# Reshaping a nanobody's interface with YdeE

The target is the transcriptional regulator YdeE, from Erysipelotrichales.

Target sequence: MQETIIKGKKIRTNNNDIDAIMELWKTIFPLQLKGDMYAVYYNYASNHLGDYDLLIGTTTANLKESIQLKETKYIVVPVENNDIQNINKAWQAIWNDSQLEAKRTYQTDYEKYSEDGSITIHISVQ

Starting nanobody, numbered sequentially rather than by an antibody scheme: EVQLAESGGGLVEPGGSLRLSCAASGRISDVAAVGWGRQAPGKQRELVATITFRGKINYVDSVKGRFTISRDNAKNTVYLQMNSLKPEDTAVYYCNAIFSVSRGGSKHSWGQGTQVTVSS

A model of the two together, with the target as the first chain:
Amino acid sequence: MQETIIKGKKIRTNNNDIDAIMELWKTIFPLQLKGDMYAVYYNYASNHLGDYDLLIGTTTANLKESIQLKETKYIVVPVENNDIQNINKAWQAIWNDSQLEAKRTYQTDYEKYSEDGSITIHISVQ
Amino acid sequence: EVQLAESGGGLVEPGGSLRLSCAASGRISDVAAVGWGRQAPGKQRELVATITFRGKINYVDSVKGRFTISRDNAKNTVYLQMNSLKPEDTAVYYCNAIFSVSRGGSKHSWGQGTQVTVSS
Repeated sequence: MQETIIKGKKIRTNNNDIDAIMELWKTIFPLQLKGDMYAVYYNYASNHLGDYDLLIGTTTANLKESIQLKETKYIVVPVENNDIQNINKAWQAIWNDSQLEAKRTYQTDYEKYSEDGSITIHISVQ
Repeated sequence: EVQLAESGGGLVEPGGSLRLSCAASGRISDVAAVGWGRQAPGKQRELVATITFRGKINYVDSVKGRFTISRDNAKNTVYLQMNSLKPEDTAVYYCNAIFSVSRGGSKHSWGQGTQVTVSS
């Protein structure tokens, strides 16, 4: 049985409150956390247009807040060129794909920043 | 907010080298990525090299193998080593900080720029 528990710092926010998301990341960057980094979106009030929780962390962080990644089916979307500037474009493509949006379960979705530099978005479905 | 100041630009012959430096007022360890962009006459500004908070480096194809980005967090400085320079590298070079790793978009801070001229 594989449990993936991400330990980190969290806020409640939405896609329109970019400053809140930025301020959360600013608390994370200086910590220089080791291992794969996760930005986990969960506890959605509705779909991607509504409020959600965001937790940023790693599996090994010595931080108090945590979220268990849901054991479910995920569609994995690679971020073009593993470039952080393409993360928004990847999300826009997800939101504009009406067939994918119809399958989304909004349980836990996450961005994974692997130690090897790859960036992938994991979308819970079905 | 991070203030960025570039130095190291100048005139160089084709095939030559320059090393650009960027001093930051805020800690570069507090941002998502740092990088270098350039704006040639009559063209849009483009990022040519970036290095993320996880150490991932990206270059545009036109500079791969010739340019090397690096950062020194202790000195709060970003560097761009430019080798084998070509006339088409002539541009104002800007240091860049990327503050947000956000699915809603990115926020950038740019320096004032330093002129690089490759004359033949």

Every gain, loss or tie described here is a computational estimate, and the structures are likewise computed rather than measured.

## CDR1 and CDR2 around target Phe29 and Ile84

The first candidate, A32S, is predicted to weaken binding. In CDR1, Ala32 rests against target Phe29, whereas serine only grazes Phe29 and Ile84. In CDR3, Val101 also loses its contacts with target Trp25 and Tyr113. A hydroxyl probably suits this oily patch poorly, and the starting sequence remains the working design.

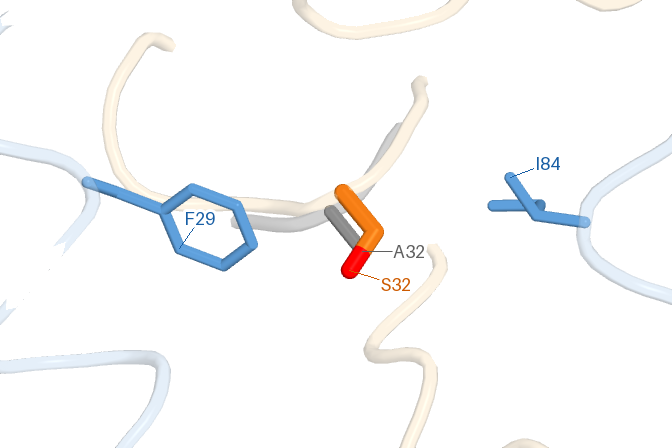
A32S beside target Phe29 and Ile84, with the old side chain gray, the new one orange and target residues blue. Only one of the repeated predictions is pictured each time, with dashes for its possible hydrogen bonds; the text goes by what most predictions agree on, which may be fewer bonds.

With R54S+N58R+G104A, computed binding goes down. In CDR2, Arg58 gains hydrogen bonds to the target backbone at Asn81 and Asn82, but Ser54 gives up arginine's bond to target Gly35. Ala104 meets target Asn15, while packing on target Ile84 and Trp25 thins. The losses seem to outweigh the gains.

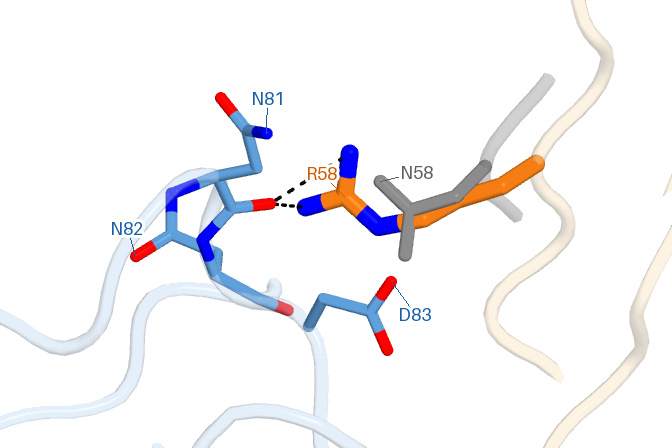
N58R near target Asn81, Asn82 and Asp83.

D30V+A33F is predicted to weaken binding sharply. Val30 settles against target Pro30, and Phe33 extends alanine's contact with target Ile84 to Gln85, though the binder's Thr52 loses Ile84. The bulky ring may crowd its neighbors, but the contacts hardly explain so large a drop.

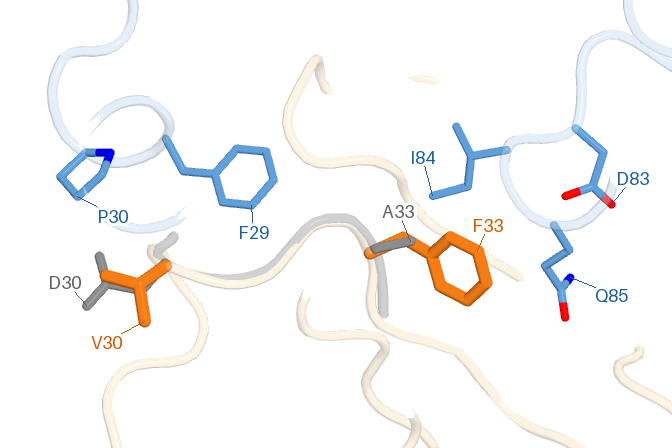
D30V+A33F with target Phe29, Pro30, Ile84 and Gln85.

Next comes T52I+N58E, and computed binding falls. Thr52 lies against target Ile84, but isoleucine, although more hydrophobic, finds no lasting partner. Glu58 loses asparagine's faint contact with target Asn81 through Asp83, perhaps repelled by the aspartate.

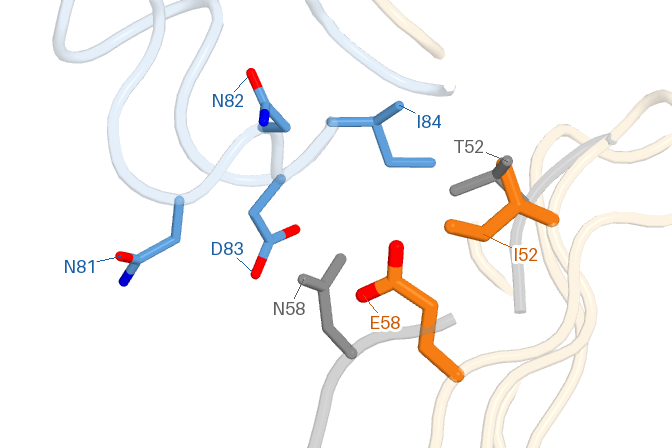
T52I+N58E alongside target residues Asn81 through Ile84.

For A32V+F99I+V101L, computed binding goes down steeply. The original residues together cover target Met22, Trp25, Phe29 and Tyr113. With all three changed, the nanobody cannot be placed reliably on the target, so there are no trustworthy new contacts to interpret. Keeping side chains hydrophobic does not guarantee the same fit.

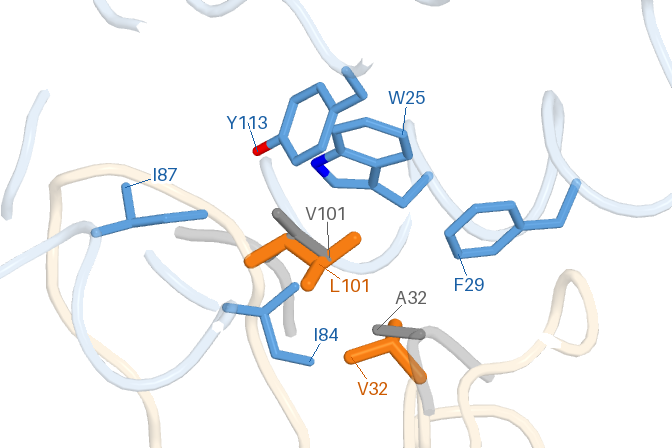
A32V and V101L with target Trp25, Phe29, Ile84 and Tyr113.

R27D is predicted to weaken binding. Neither arginine nor aspartate at this CDR1 position holds a consistent contact with the target, yet the binder's Ala33 slips off target Ile84. The charge reversal may act indirectly, by shifting the loop.

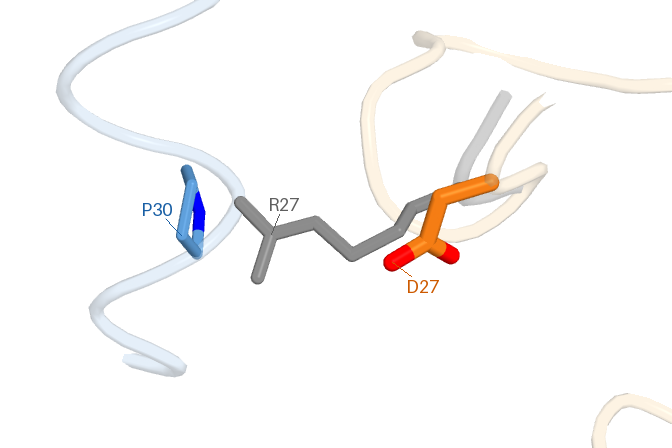
R27D shown with target Pro30.

## CDR3, CDR1 and the target's helices

I98V+S102D lowers computed binding. Ile98 touches target Ile84 and Gln85; the shorter valine keeps only Gln85, and the binder's Thr52 also leaves Ile84. Asp102 presses against target Ile21, which serine only skims. Lost packing and a charge beside a hydrophobic residue are both plausible costs.

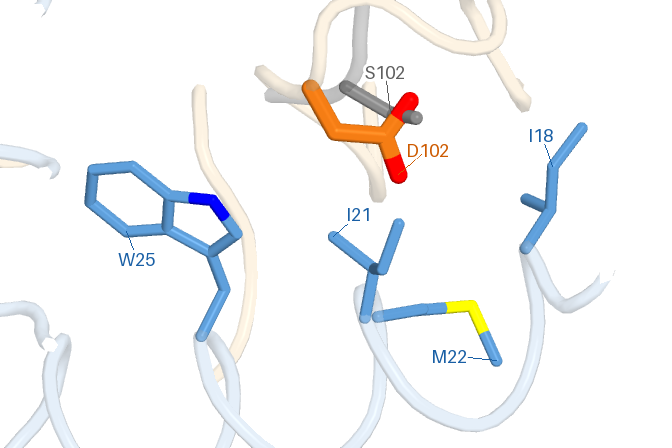
S102D near target Ile18, Ile21, Met22 and Trp25.

S29E leaves predicted binding essentially unchanged. Serine and glutamate both merely brush target Phe29, so the added charge appears to have little to interact with. The working design is still the starting sequence.

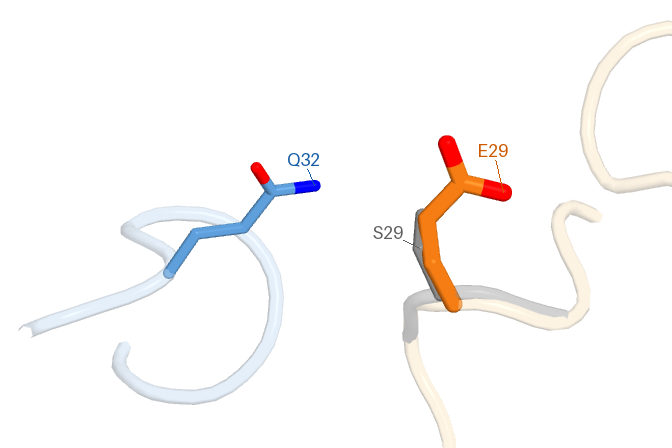
S29E shown with target Gln32.

S100I is predicted to strengthen binding. Ser100 sits against target Met22, while isoleucine reaches the aromatic rings of target Trp25 and Phe29. Burying a larger nonpolar side chain there probably more than repays the contacts that the binder's Ala33 and Thr52 lose with target Ile84. This candidate becomes the working design.

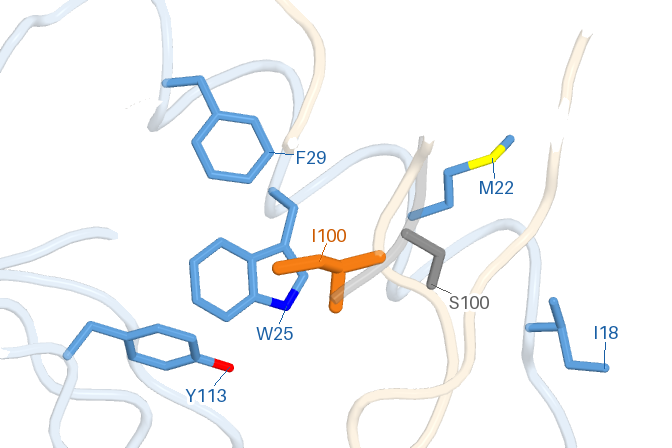
S100I among target Ile18, Met22, Trp25, Phe29 and Tyr113.

Adding S29R+D30K sends computed binding down. Both longer side chains make closer contact with target Pro30, and Lys30 also meets target Lys26. Meanwhile, the binder's Phe99 loses target Lys26 and its Phe53 loses target Met37. Replacing an acid with positive charge near a target lysine may be unfavorable.

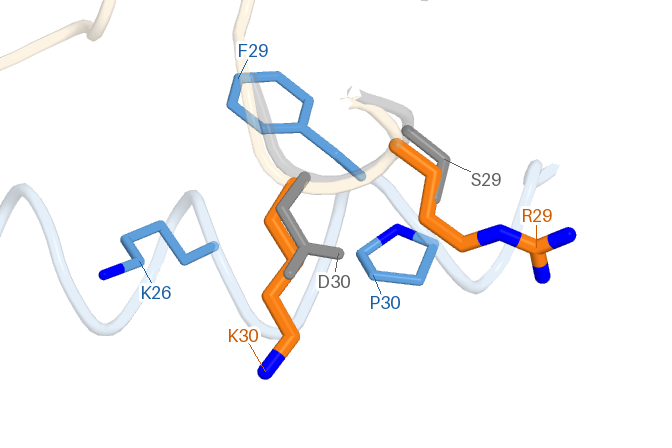
S29R+D30K beside target Lys26, Phe29 and Pro30.

With A32L+F99L, computed binding goes up, and both substitutions are kept. Leu32 retains alanine's contact with target Phe29 and bridges to Ile84. Leu99 only grazes target Met22, where phenylalanine lies against both Met22 and Lys26. The hydrophobic bridge is an appealing explanation, consistent with serine's poor showing at position 32, but neither leucine is tested alone.

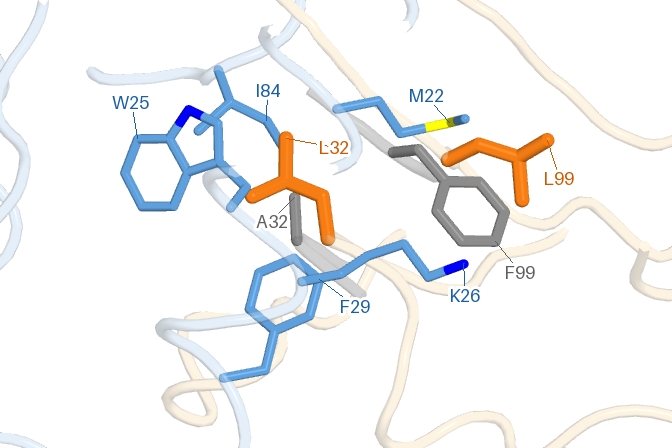
A32L+F99L with target Met22, Trp25, Lys26, Phe29 and Ile84.

V31H+T52S is predicted to strengthen binding and joins the working design. Position 31 stays at the fringe of target Phe29, and position 52 at the fringe of target Ile84. The benefit may come through neighbors: the binder's Asp30, Leu32 and Phe53 gain packing on target Phe29, Trp25 and Ile84, respectively, although CDR2 loses some hydrogen bonding.

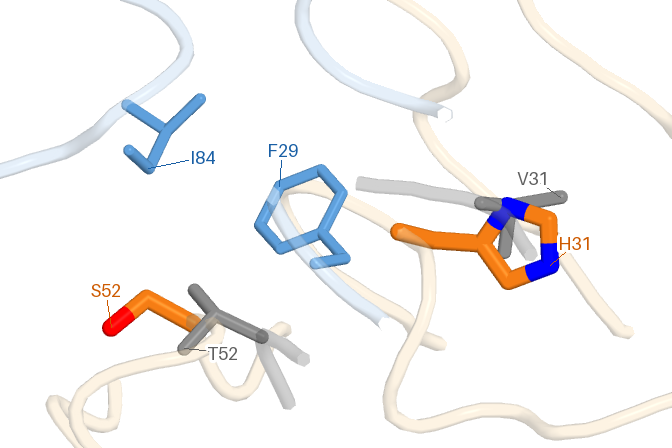
V31H+T52S near target Phe29 and Ile84.

## CDR2 and CDR3 around target Asn82 and Asn88

K56N+G104H brings a large fall in computed binding. Asn56 keeps lysine's contact with target Asn82. His104 leans on target Asn15, which glycine scarcely reaches, but the binder's Ser102 loses target Ile21 and its backbone hydrogen bond to target Asn88. Since the Ala104 candidate also fares worse, the loop may need glycine's small size or flexibility.

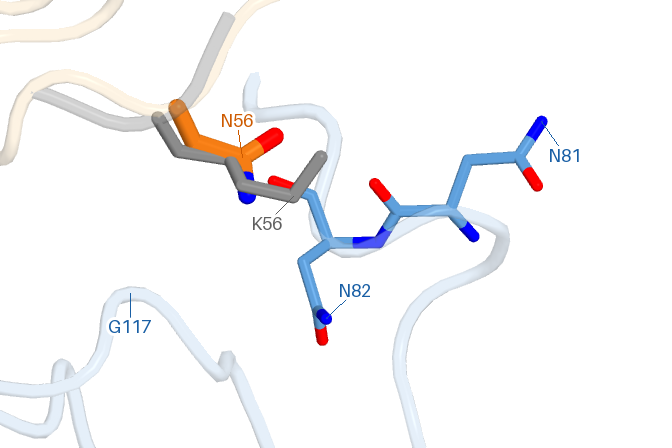
K56N beside target Asn81, Asn82 and Gly117.

I100W+G105A is predicted to weaken binding greatly. In the working design, Ile100 now nestles among target Ile18, Ile21, Met22 and Trp25; tryptophan misses Ile21. Ala105 gains packing on target Ile18 and a backbone hydrogen bond to Asn88, while the binder's Ser102 loses its own bond there. An oversized ring or a stiffer loop could be responsible.

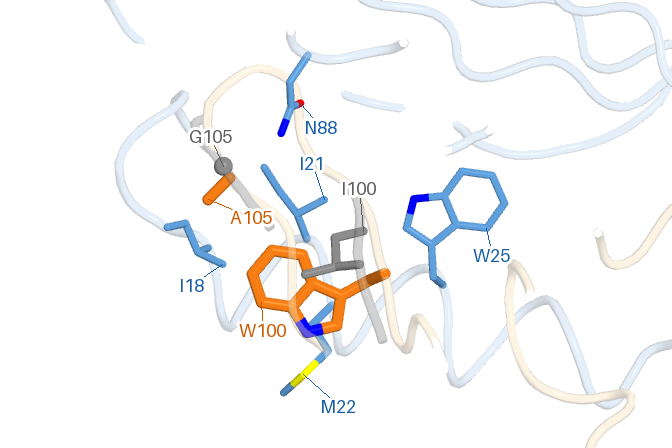
I100W+G105A with target Ile18, Ile21, Met22, Trp25 and Asn88.

With S29E+K56V+R103Q, computed binding rises, and all three are carried forward. Gln103 stays against target Tyr41, Trp91 and Trp95 and keeps the backbone bond to Asn88. It trades arginine's hydrogen bonds to target Asn15 and Tyr44 for a bond to Trp95, and removes a positive charge near target Arg104, plausibly easing repulsion.

Val56 holds target Asn82 and adds Gly117, while the binder's Arg54 gains a hydrogen bond to the backbone of target Ser114. Glu29 remains peripheral and made no difference alone, so the gain probably comes from position 56, 103 or both.

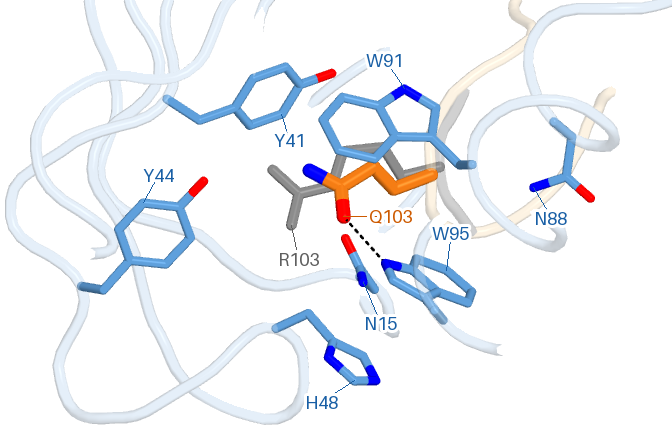
R103Q among target Asn15, Tyr41, Asn88, Trp91 and Trp95.

N58G+L99V is predicted to weaken binding substantially. Glycine gives up Asn58's hydrogen bond to the backbone of target Asn81 and most of its contact with Asp83. Val99 still touches target Met22, as leucine now does. The visible loss is at position 58, though valine's branching near the backbone could also disturb CDR3.

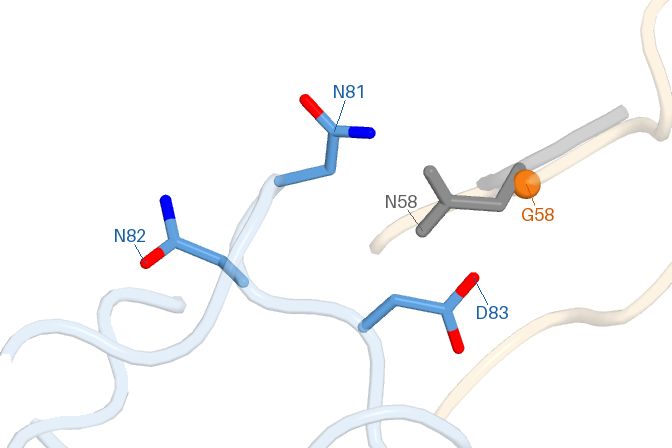
N58G next to target Asn81, Asn82 and Asp83.

For V56R+Q103P, computed binding goes down. Pro103 keeps the aromatic contacts and the backbone bond to target Asn88, but loses target Asn15 and glutamine's hydrogen bond to Trp95. Arg56 lets go of target Gly117, and the binder's Arg54 and Asn58 lose their bonds to target Ser114 and Asn81. Either loop could account for the decline.

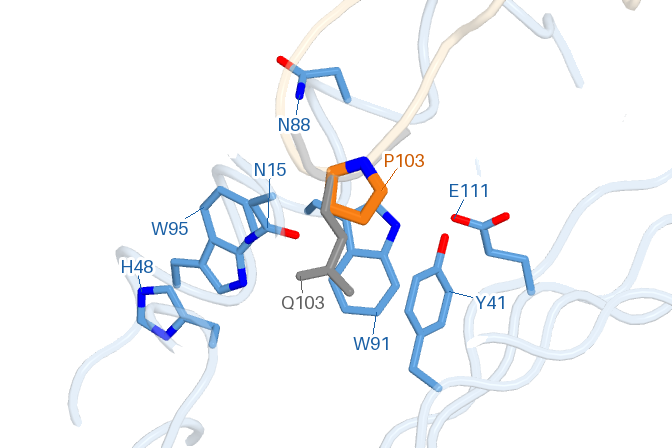
Q103P among target Asn15, Tyr41, Asn88, Trp91 and Trp95.

## The whole interface

The best design carries S29E+V31H+A32L+T52S+K56V+F99L+S100I+R103Q and is predicted to bind far more strongly than the starting nanobody, with a confidently modelled interface.

Final sequence: EVQLAESGGGLVEPGGSLRLSCAASGRIEDHLAVGWGRQAPGKQRELVATISFRGVINYVDSVKGRFTISRDNAKNTVYLQMNSLKPEDTAVYYCNAILIVSQGGSKHSWGQGTQVTVSS

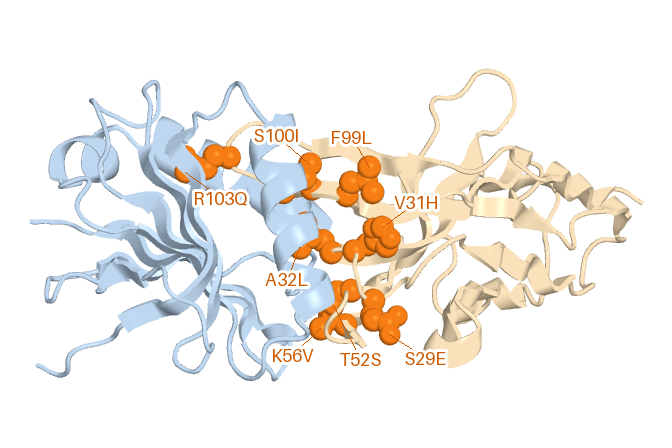
The final complex, with the target pale blue, the binder pale orange and side chains that differ from the start as orange spheres.

The predictions favor a hydrophobic center built from medium-sized side chains. The binder's Ile100, the only gain isolated by a single substitution, fits against target Ile18, Ile21, Met22 and Trp25. Its Leu32 spans target Trp25, Phe29 and Ile84, and its Ala33, Phe53, Ile98 and Val101 gather around that same isoleucine.

Around this center, the favored design offers hydrogen bonds. In CDR3, neutral Gln103 sits among the target's aromatic rings, and the backbone at positions 102 and 103 holds target Asn88. In CDR2, Arg54 and Asn58 bond to the target backbone with a compact Val56 between them. The binder's Lys107, never varied, forms a salt bridge with target Asp19.

The predictions disfavor serine at binder position 32 and aspartate at 27. With less certainty, because these changes come in combinations, they also argue against large rings at 33 or 100, valine or isoleucine at 99, a shorter side chain at 98, an acid at 102, positive charge at 29 and 30, and replacing Asn58 or the glycines at 104 and 105.